# Reshaping a minibinder, side chain by side chain

A tyrosine, with its aromatic ring and polar tip, sits on a helix near the C-terminus of the probable molybdenum cofactor guanylyltransferase from Nitratifractor sp. That helix and a nearby loop form the site considered here for a 64-residue minibinder.

Target sequence: MLANAVILAGGKSSRMGSDKALLPFGGYPTLAEYQYRRLSILFENVYISTKEDKFDFEAPLILDKEKSSSPLLAAASIFETIQDDFFLIAVDMPLLDIESIKKLLKLYREQPESAVYLFESAEGLEPTAAIYRQRCYKTLREQLRAGRHSMRECIAREPYHALQIESENAFLNTNYESEYVKALEIYANREL

Starting binder: MMTEEEEIRQLYRETMRQAIEAFREYLANKGDDEASYEEFSRLIEEARELSKEYQRLRREAARR

Predicted complex (target, then binder):
Amino acid sequence: MLANAVILAGGKSSRMGSDKALLPFGGYPTLAEYQYRRLSILFENVYISTKEDKFDFEAPLILDKEKSSSPLLAAASIFETIQDDFFLIAVDMPLLDIESIKKLLKLYREQPESAVYLFESAEGLEPTAAIYRQRCYKTLREQLRAGRHSMRECIAREPYHALQIESENAFLNTNYESEYVKALEIYANREL
Amino acid sequence: MMTEEEEIRQLYRETMRQAIEAFREYLANKGDDEASYEEFSRLIEEARELSKEYQRLRREAARR
């Protein structure tokens, strides 16, 4: 049983002047709360990885005090705090459904020899929709010490298992307003 | 003839359409339209309440 999930919220987005983690979604005031509430059904512990405490709801935070916007640096902070395996999801990936996450959890339980379990889209591996075993921390630290910040390079150095799913737009990131509007439309069509 | 469930489904879809429209108005004003953003947020919350009611009615119908 994997007990821990982490929502990667980062800092304030420089695009469009608004923080994407704080846009309403799924009937919640923010994407961050949407992710927190829905993942709390599956995971005993749900954390938010963030550079600052900016949320208007109670949740455990993992503060990433590094200046750069590096997912690998954020992952290092997560490993140092949790010291266990965790599921990682980007806050701006709202369309990855719970049933798909359950498939990844099944793989994690049934294939214990892998260090990383993640989804693969037409664009490649999805490092921010993935389960990371604690053993990845050593590889991650070695890579950071070498000045390389690619999550995909880190994963390639580990035994990993990629899972493809049929869900269109499951990995859509809401980086731009057009993507966010598209996500709202898709979500609305799925709900009823 | 529409069931209560079908009426709620239609209201949900209309509420979401209105929410998206309000957000587009917010964007059209370069994010300088607090009223449109507040309307958007309110409609998103309202849509969630409709979805919860729909699912509750579906569960009650399935138990028979």

Every structure is computed, and every verdict on binding comes from prediction rather than measurement. Each step alters the reference, meaning the best design so far, and is compared with it. The first reference is the starting binder, which has no reliable placement on the target.

## Step 1: Position 27

Substituting L to V at position 27, in the binder's first helix, is predicted to be tolerated, with no real change in affinity. Neither version docks convincingly, and L27 stays.

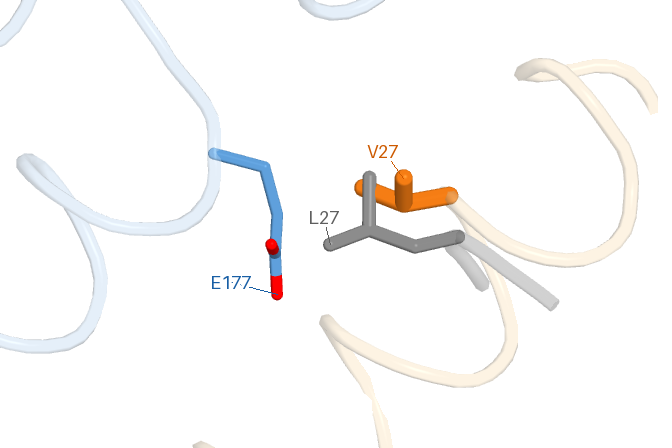
L to V at position 27 is shown with the old side chain gray, the new one orange and target E177 blue. These views use one predicted model apiece and draw its polar contacts as dashes; the text goes by what most predictions agree on, which may be fewer bonds.

## Step 2: Position 31

With G to Y at position 31, in the binder's loop, predicted affinity falls. The loop may need glycine's flexibility, but there is no dependable pose to explain the result. G31 remains.

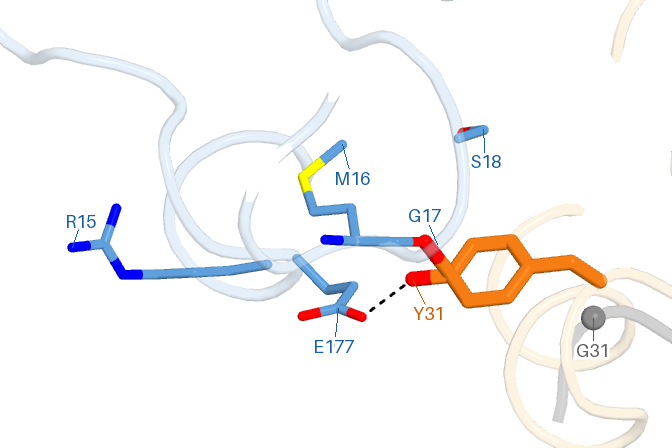
G to Y at position 31 appears with target R15, M16, G17, S18 and E177.

## Step 3: Position 27

L to K at position 27 leaves predicted affinity about level. A positive charge on the first helix does not settle the binder's placement, and the reference stands.

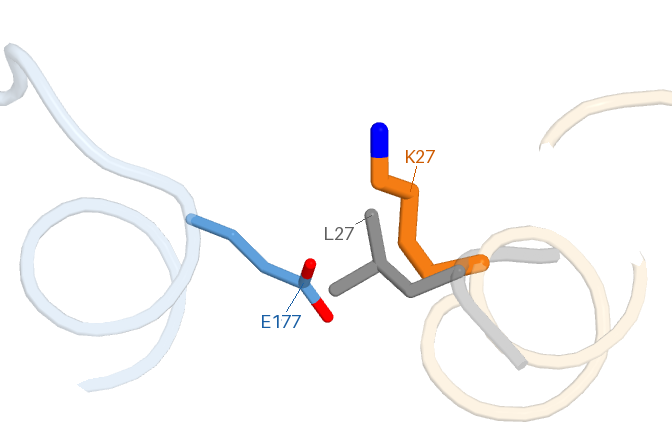
L to K at position 27 is drawn with target E177.

## Step 4: Position 48

R to T at position 48, in the second helix, is predicted to be neutral. Docking remains uncertain with the shorter, uncharged side chain, so R48 is kept.

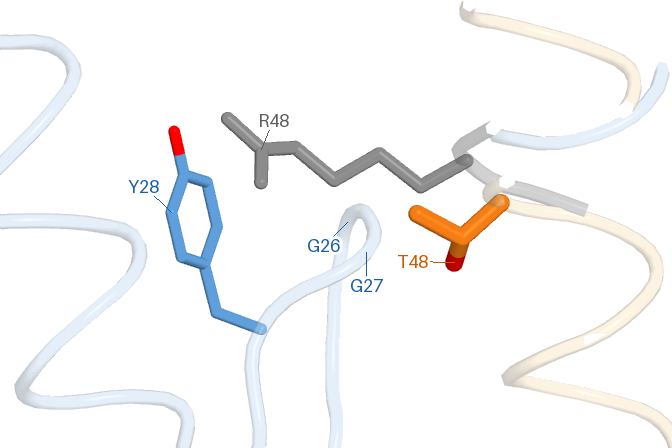
R to T at position 48 appears with target G26, G27 and Y28.

## Step 5: Position 45

With E to V at position 45, predicted affinity rises sharply. The binder now adopts a well-defined pose, with V45 on its second helix resting against target P29. A compact hydrocarbon probably suits proline's nonpolar ring better than a carboxylate, which is costly to take out of water. V45 enters the reference.

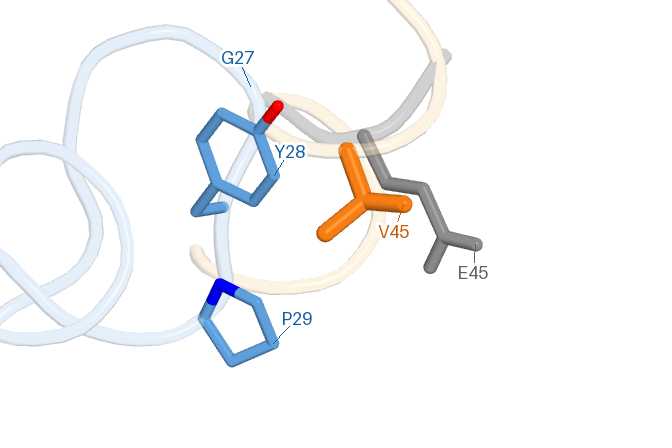
E to V at position 45 is shown with target G27, Y28 and P29.

## Step 6: Position 41

S to F at position 41 is predicted to be severely damaging. On the second helix, serine only grazes target P24 and P29, whereas phenylalanine presses against both. However, binder I44 loses target F25, and binder V45 loses target P29.

New contacts, from binder R9 to the backbone of target L192 and from binder I20 to target E185, do not compensate. The bulky ring may wedge its neighbors away from the target loop. S41 stays.

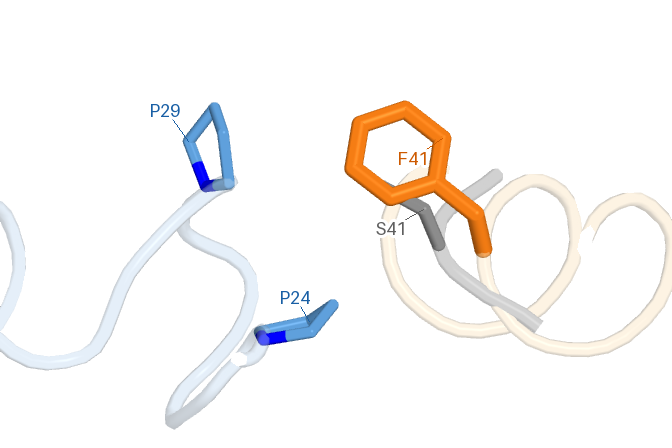
S to F at position 41 is drawn with target P24 and P29.

## Step 7: Positions 12, 18 and 45

Combining Y to H at position 12, Q to E at position 18 and V to E at position 45 makes predicted affinity much lower. In the reference, Y12 on the first helix lies against target A188, E191 and L192, binder Q18 has no consistent partner, and V45 meets target P29. The variant cannot be placed reliably at all.

Undoing step 5 is a plausible cause, although the three effects cannot be separated. All are discarded.

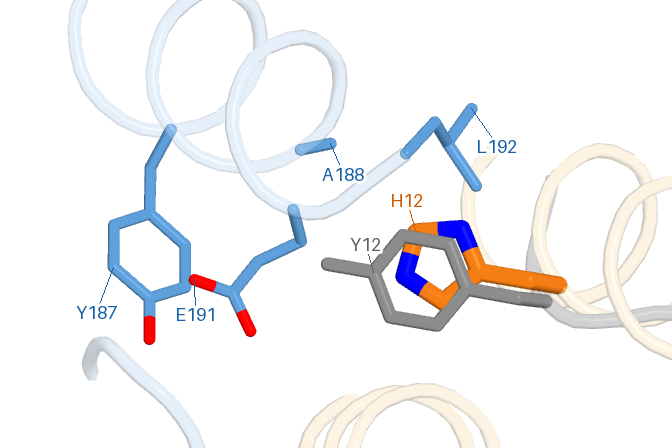
Y to H at position 12 is shown with target Y187, A188, E191 and L192, with the variant laid onto the earlier design's pose.

## Step 8: Position 45

After V to W at position 45, predicted affinity falls steeply. Tryptophan gives up target P29 and merely brushes target G27, while binder I44 loses target F25. Hydrophobicity alone seems insufficient, perhaps because the indole is too large to fit. V45 is retained.

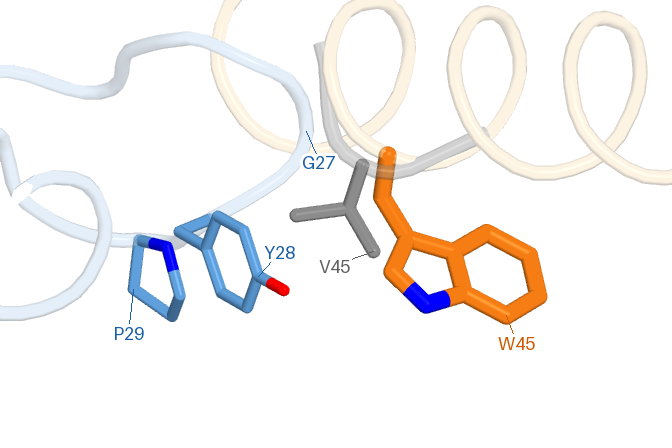
V to W at position 45 appears with target G27, Y28 and P29.

## Step 9: Position 45

V to Q at position 45 is predicted to be strongly damaging. Glutamine also trades target P29 for a faint touch on G27, although binder R13 gains a hydrogen bond to target N189 and binder I20 reaches target E185.

Since glutamine is neutral, charge is unlikely to be glutamate's only drawback here. The position appears to favor a side chain both small and nonpolar, and V45 stays.

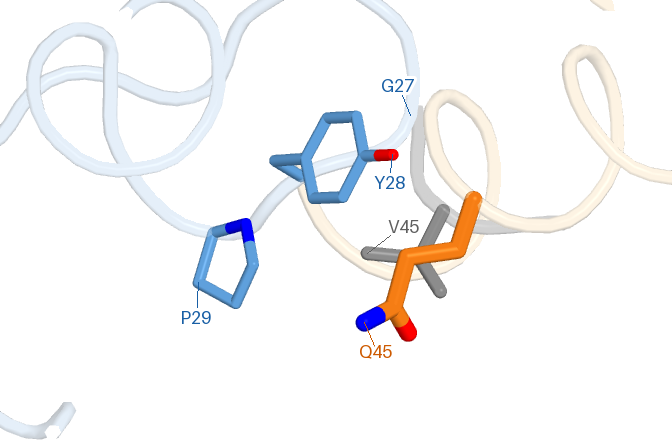
V to Q at position 45 is drawn with target G27, Y28 and P29.

## Step 10: Position 40

F to M at position 40, in the second helix, is predicted to be tolerated without benefit. Methionine keeps target P24 and Y180 but loses L184. Binder I20 and F23 gain packing on target V181 and E177 respectively, and binder Y37 hydrogen-bonds to the backbone of target L22. Meanwhile, the salt bridge from binder R24 to target E185 disappears. These changes may cancel out, and F40 remains.

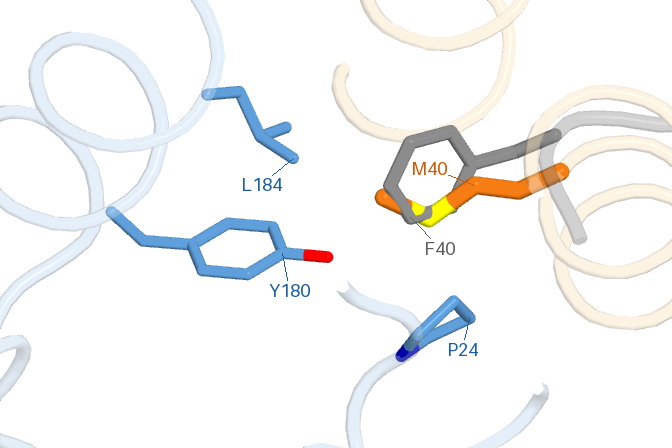
F to M at position 40 appears with target P24, Y180 and L184.

## Step 11: Position 41

S to V at position 41 is predicted to be advantageous. Serine's glancing contact with target P24 and P29 becomes real packing, though binder R24 loses its salt bridge to target E185. Compared with phenylalanine, valine seems to fill the space without displacing its neighbors. V41 joins the reference.

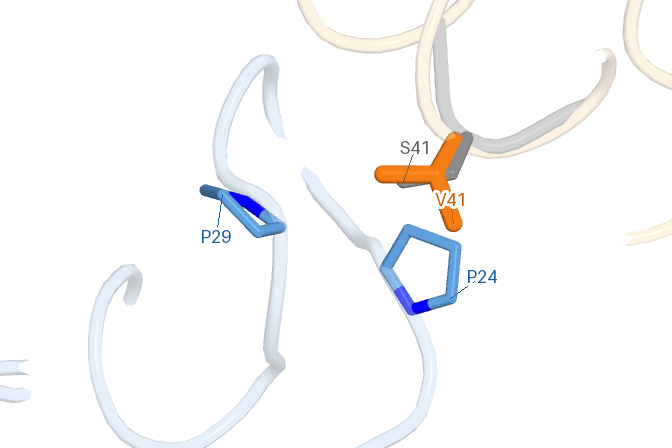
S to V at position 41 is shown with target P24 and P29.

## Step 12: Position 40

With F to H at position 40, predicted affinity is higher. Histidine lets go of target L184, stays against P24 and Y180, and adds a hydrogen bond to Y180. Binder R24 regains target E185, and binder V45 picks up target Y28.

Methionine has the same packing partners without that hydrogen bond, suggesting that a polar partner for the tyrosine helps. H40 is carried forward.

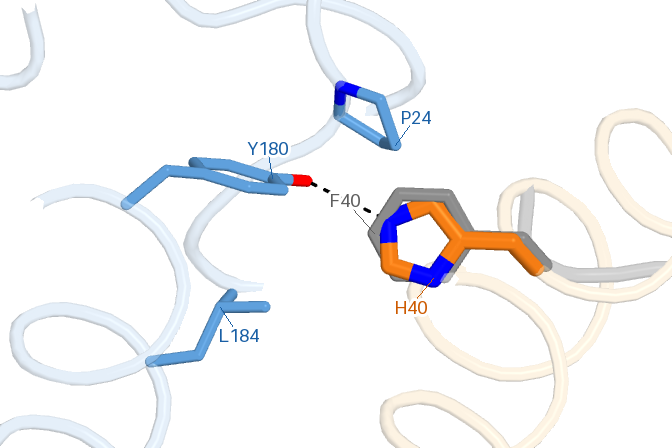
F to H at position 40 is drawn with target P24, Y180 and L184.

## Step 13: Positions 9, 16 and 47

Together, R to G at position 9, M to L at position 16 and A to M at position 47 are predicted to be advantageous. On the first helix, G9 retains only a trace of arginine's contact with target L192, and position 16 shifts from target A188 to L184 and E185. On the second, M47 skims target A188, where alanine has no lasting contact.

Binder I20 moves from target L184 to V181, binder F23 exchanges target V181 for target M16 and L23, and binder R24 loses target E185. The first helix may be seated better, but no single substitution can take the credit. All three enter the reference.

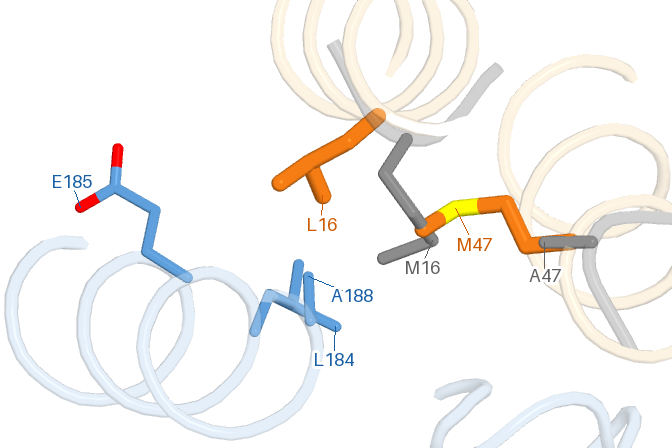
M to L at position 16 and A to M at position 47 appear with target L184, E185 and A188.

## Step 14: Positions 24, 31 and 49

When R to K at position 24, G to Y at position 31 and E to D at position 49 are combined, predicted affinity falls. Binder R24 forms a salt bridge with target E177, which lysine scarcely reaches. Unlike glycine, Y31 engages the target, hydrogen-bonding to the R15 backbone and lying against M16 and G17, but binder L27 loses target M16. Position 49 has no stable partner either way.

The lost bridge may matter, as may the loop substitution that is unfavorable alone in step 2. None of the three is kept.

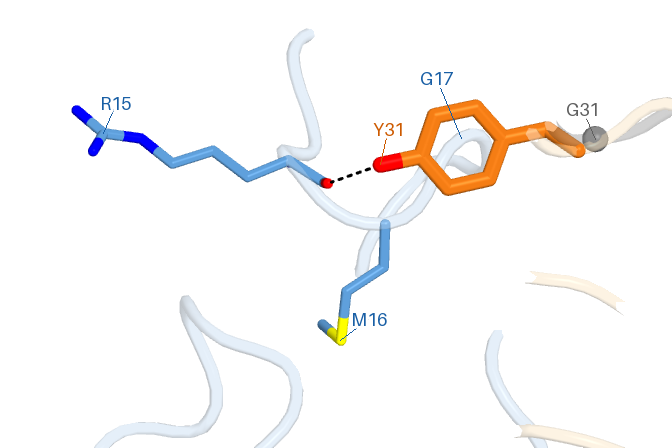
G to Y at position 31 is shown with target R15, M16 and G17.

## Step 15: Position 8

I to V at position 8 leaves predicted affinity essentially unchanged. Neither side chain at this first-helix position holds a contact with the target, which probably explains the indifference. I8 stays.

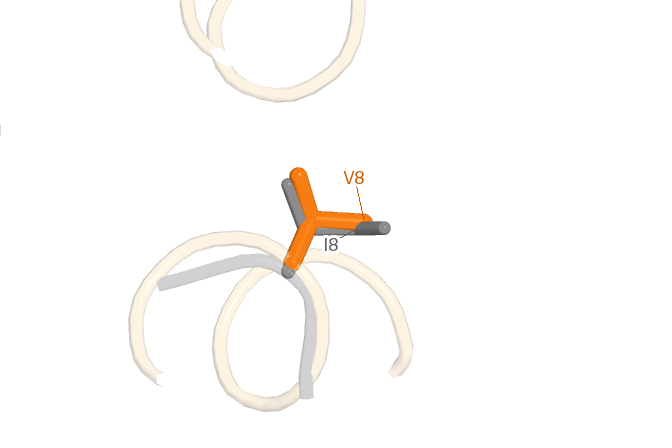
I to V at position 8 is shown with no target residue near enough to draw.

## Step 16: Position 13

R to F at position 13, in the first helix, is predicted to be tolerated but no better. The ring keeps arginine's contact with target L192 and adds A188 and N189. Binder Y12 gains a hydrogen bond to target E191, against which binder S51 now packs. The contacts do not explain the flat result, and R13 remains.

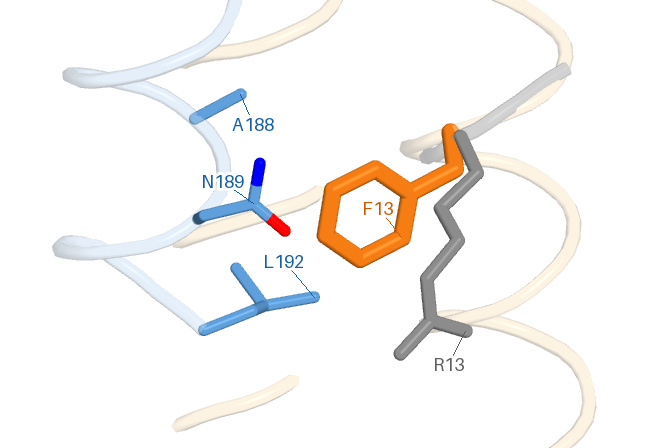
R to F at position 13 appears with target A188, N189 and L192.

## Step 17: Position 27

With L to V at position 27, now in the current reference, predicted affinity holds steady. Leucine touches target M16 and E177, while the shorter valine reaches only E177. The missing contact seems to matter little, and L27 stays.

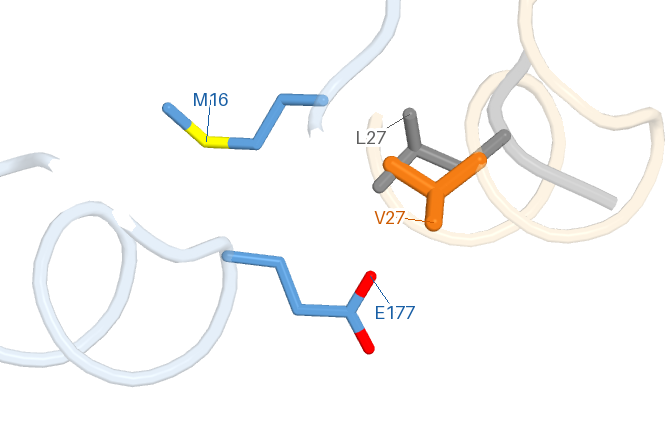
L to V at position 27 is drawn with target M16 and E177.

## The resulting design

The best design is the reference from step 13, carrying G9, L16, H40, V41, V45 and M47. Its interface is confidently modelled, and its predicted affinity is much higher than the starting binder's.

Final binder: MMTEEEEIGQLYRETLRQAIEAFREYLANKGDDEASYEEHVRLIVEMRELSKEYQRLRREAARR

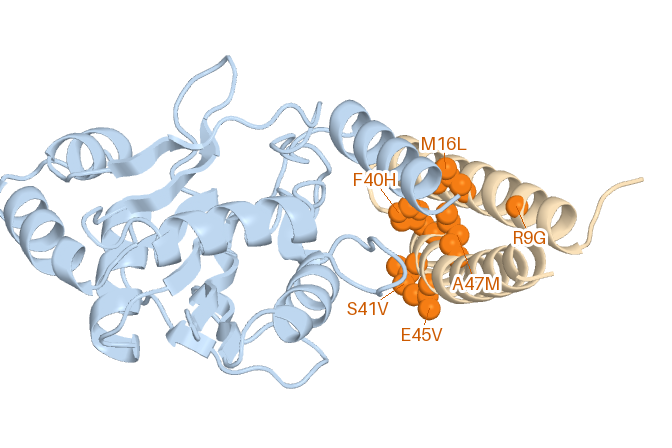
The final complex shows the target in pale blue, the binder in pale orange and the side chains that differ from the start as orange spheres.

## What this target wants

The predictions favor compact, nonpolar side chains against the target's proline-bearing loop: valine at binder position 41 for P24 and P29, and especially at position 45 for P29. At binder position 40 they favor histidine, which both packs against target Y180 and hydrogen-bonds to it. Binder Y37, I44 and R48 complete the modelled contact along the loop.

Along the target helix, the best model places hydrophobic or aromatic binder residues Y12, L16, I20 and F23, with binder R24 pairing with target E177. Their individual contributions are less certain, since none is changed alone. Binder positions 8, 13 and 27 tolerate the substitutions tried.

The predictions argue against large rings at binder positions 41 and 45, long polar or acidic side chains at 45, and tyrosine in place of the loop glycine at 31. Overall, they favor side chains that fit the available space while preserving their neighbors' hold on the target loop.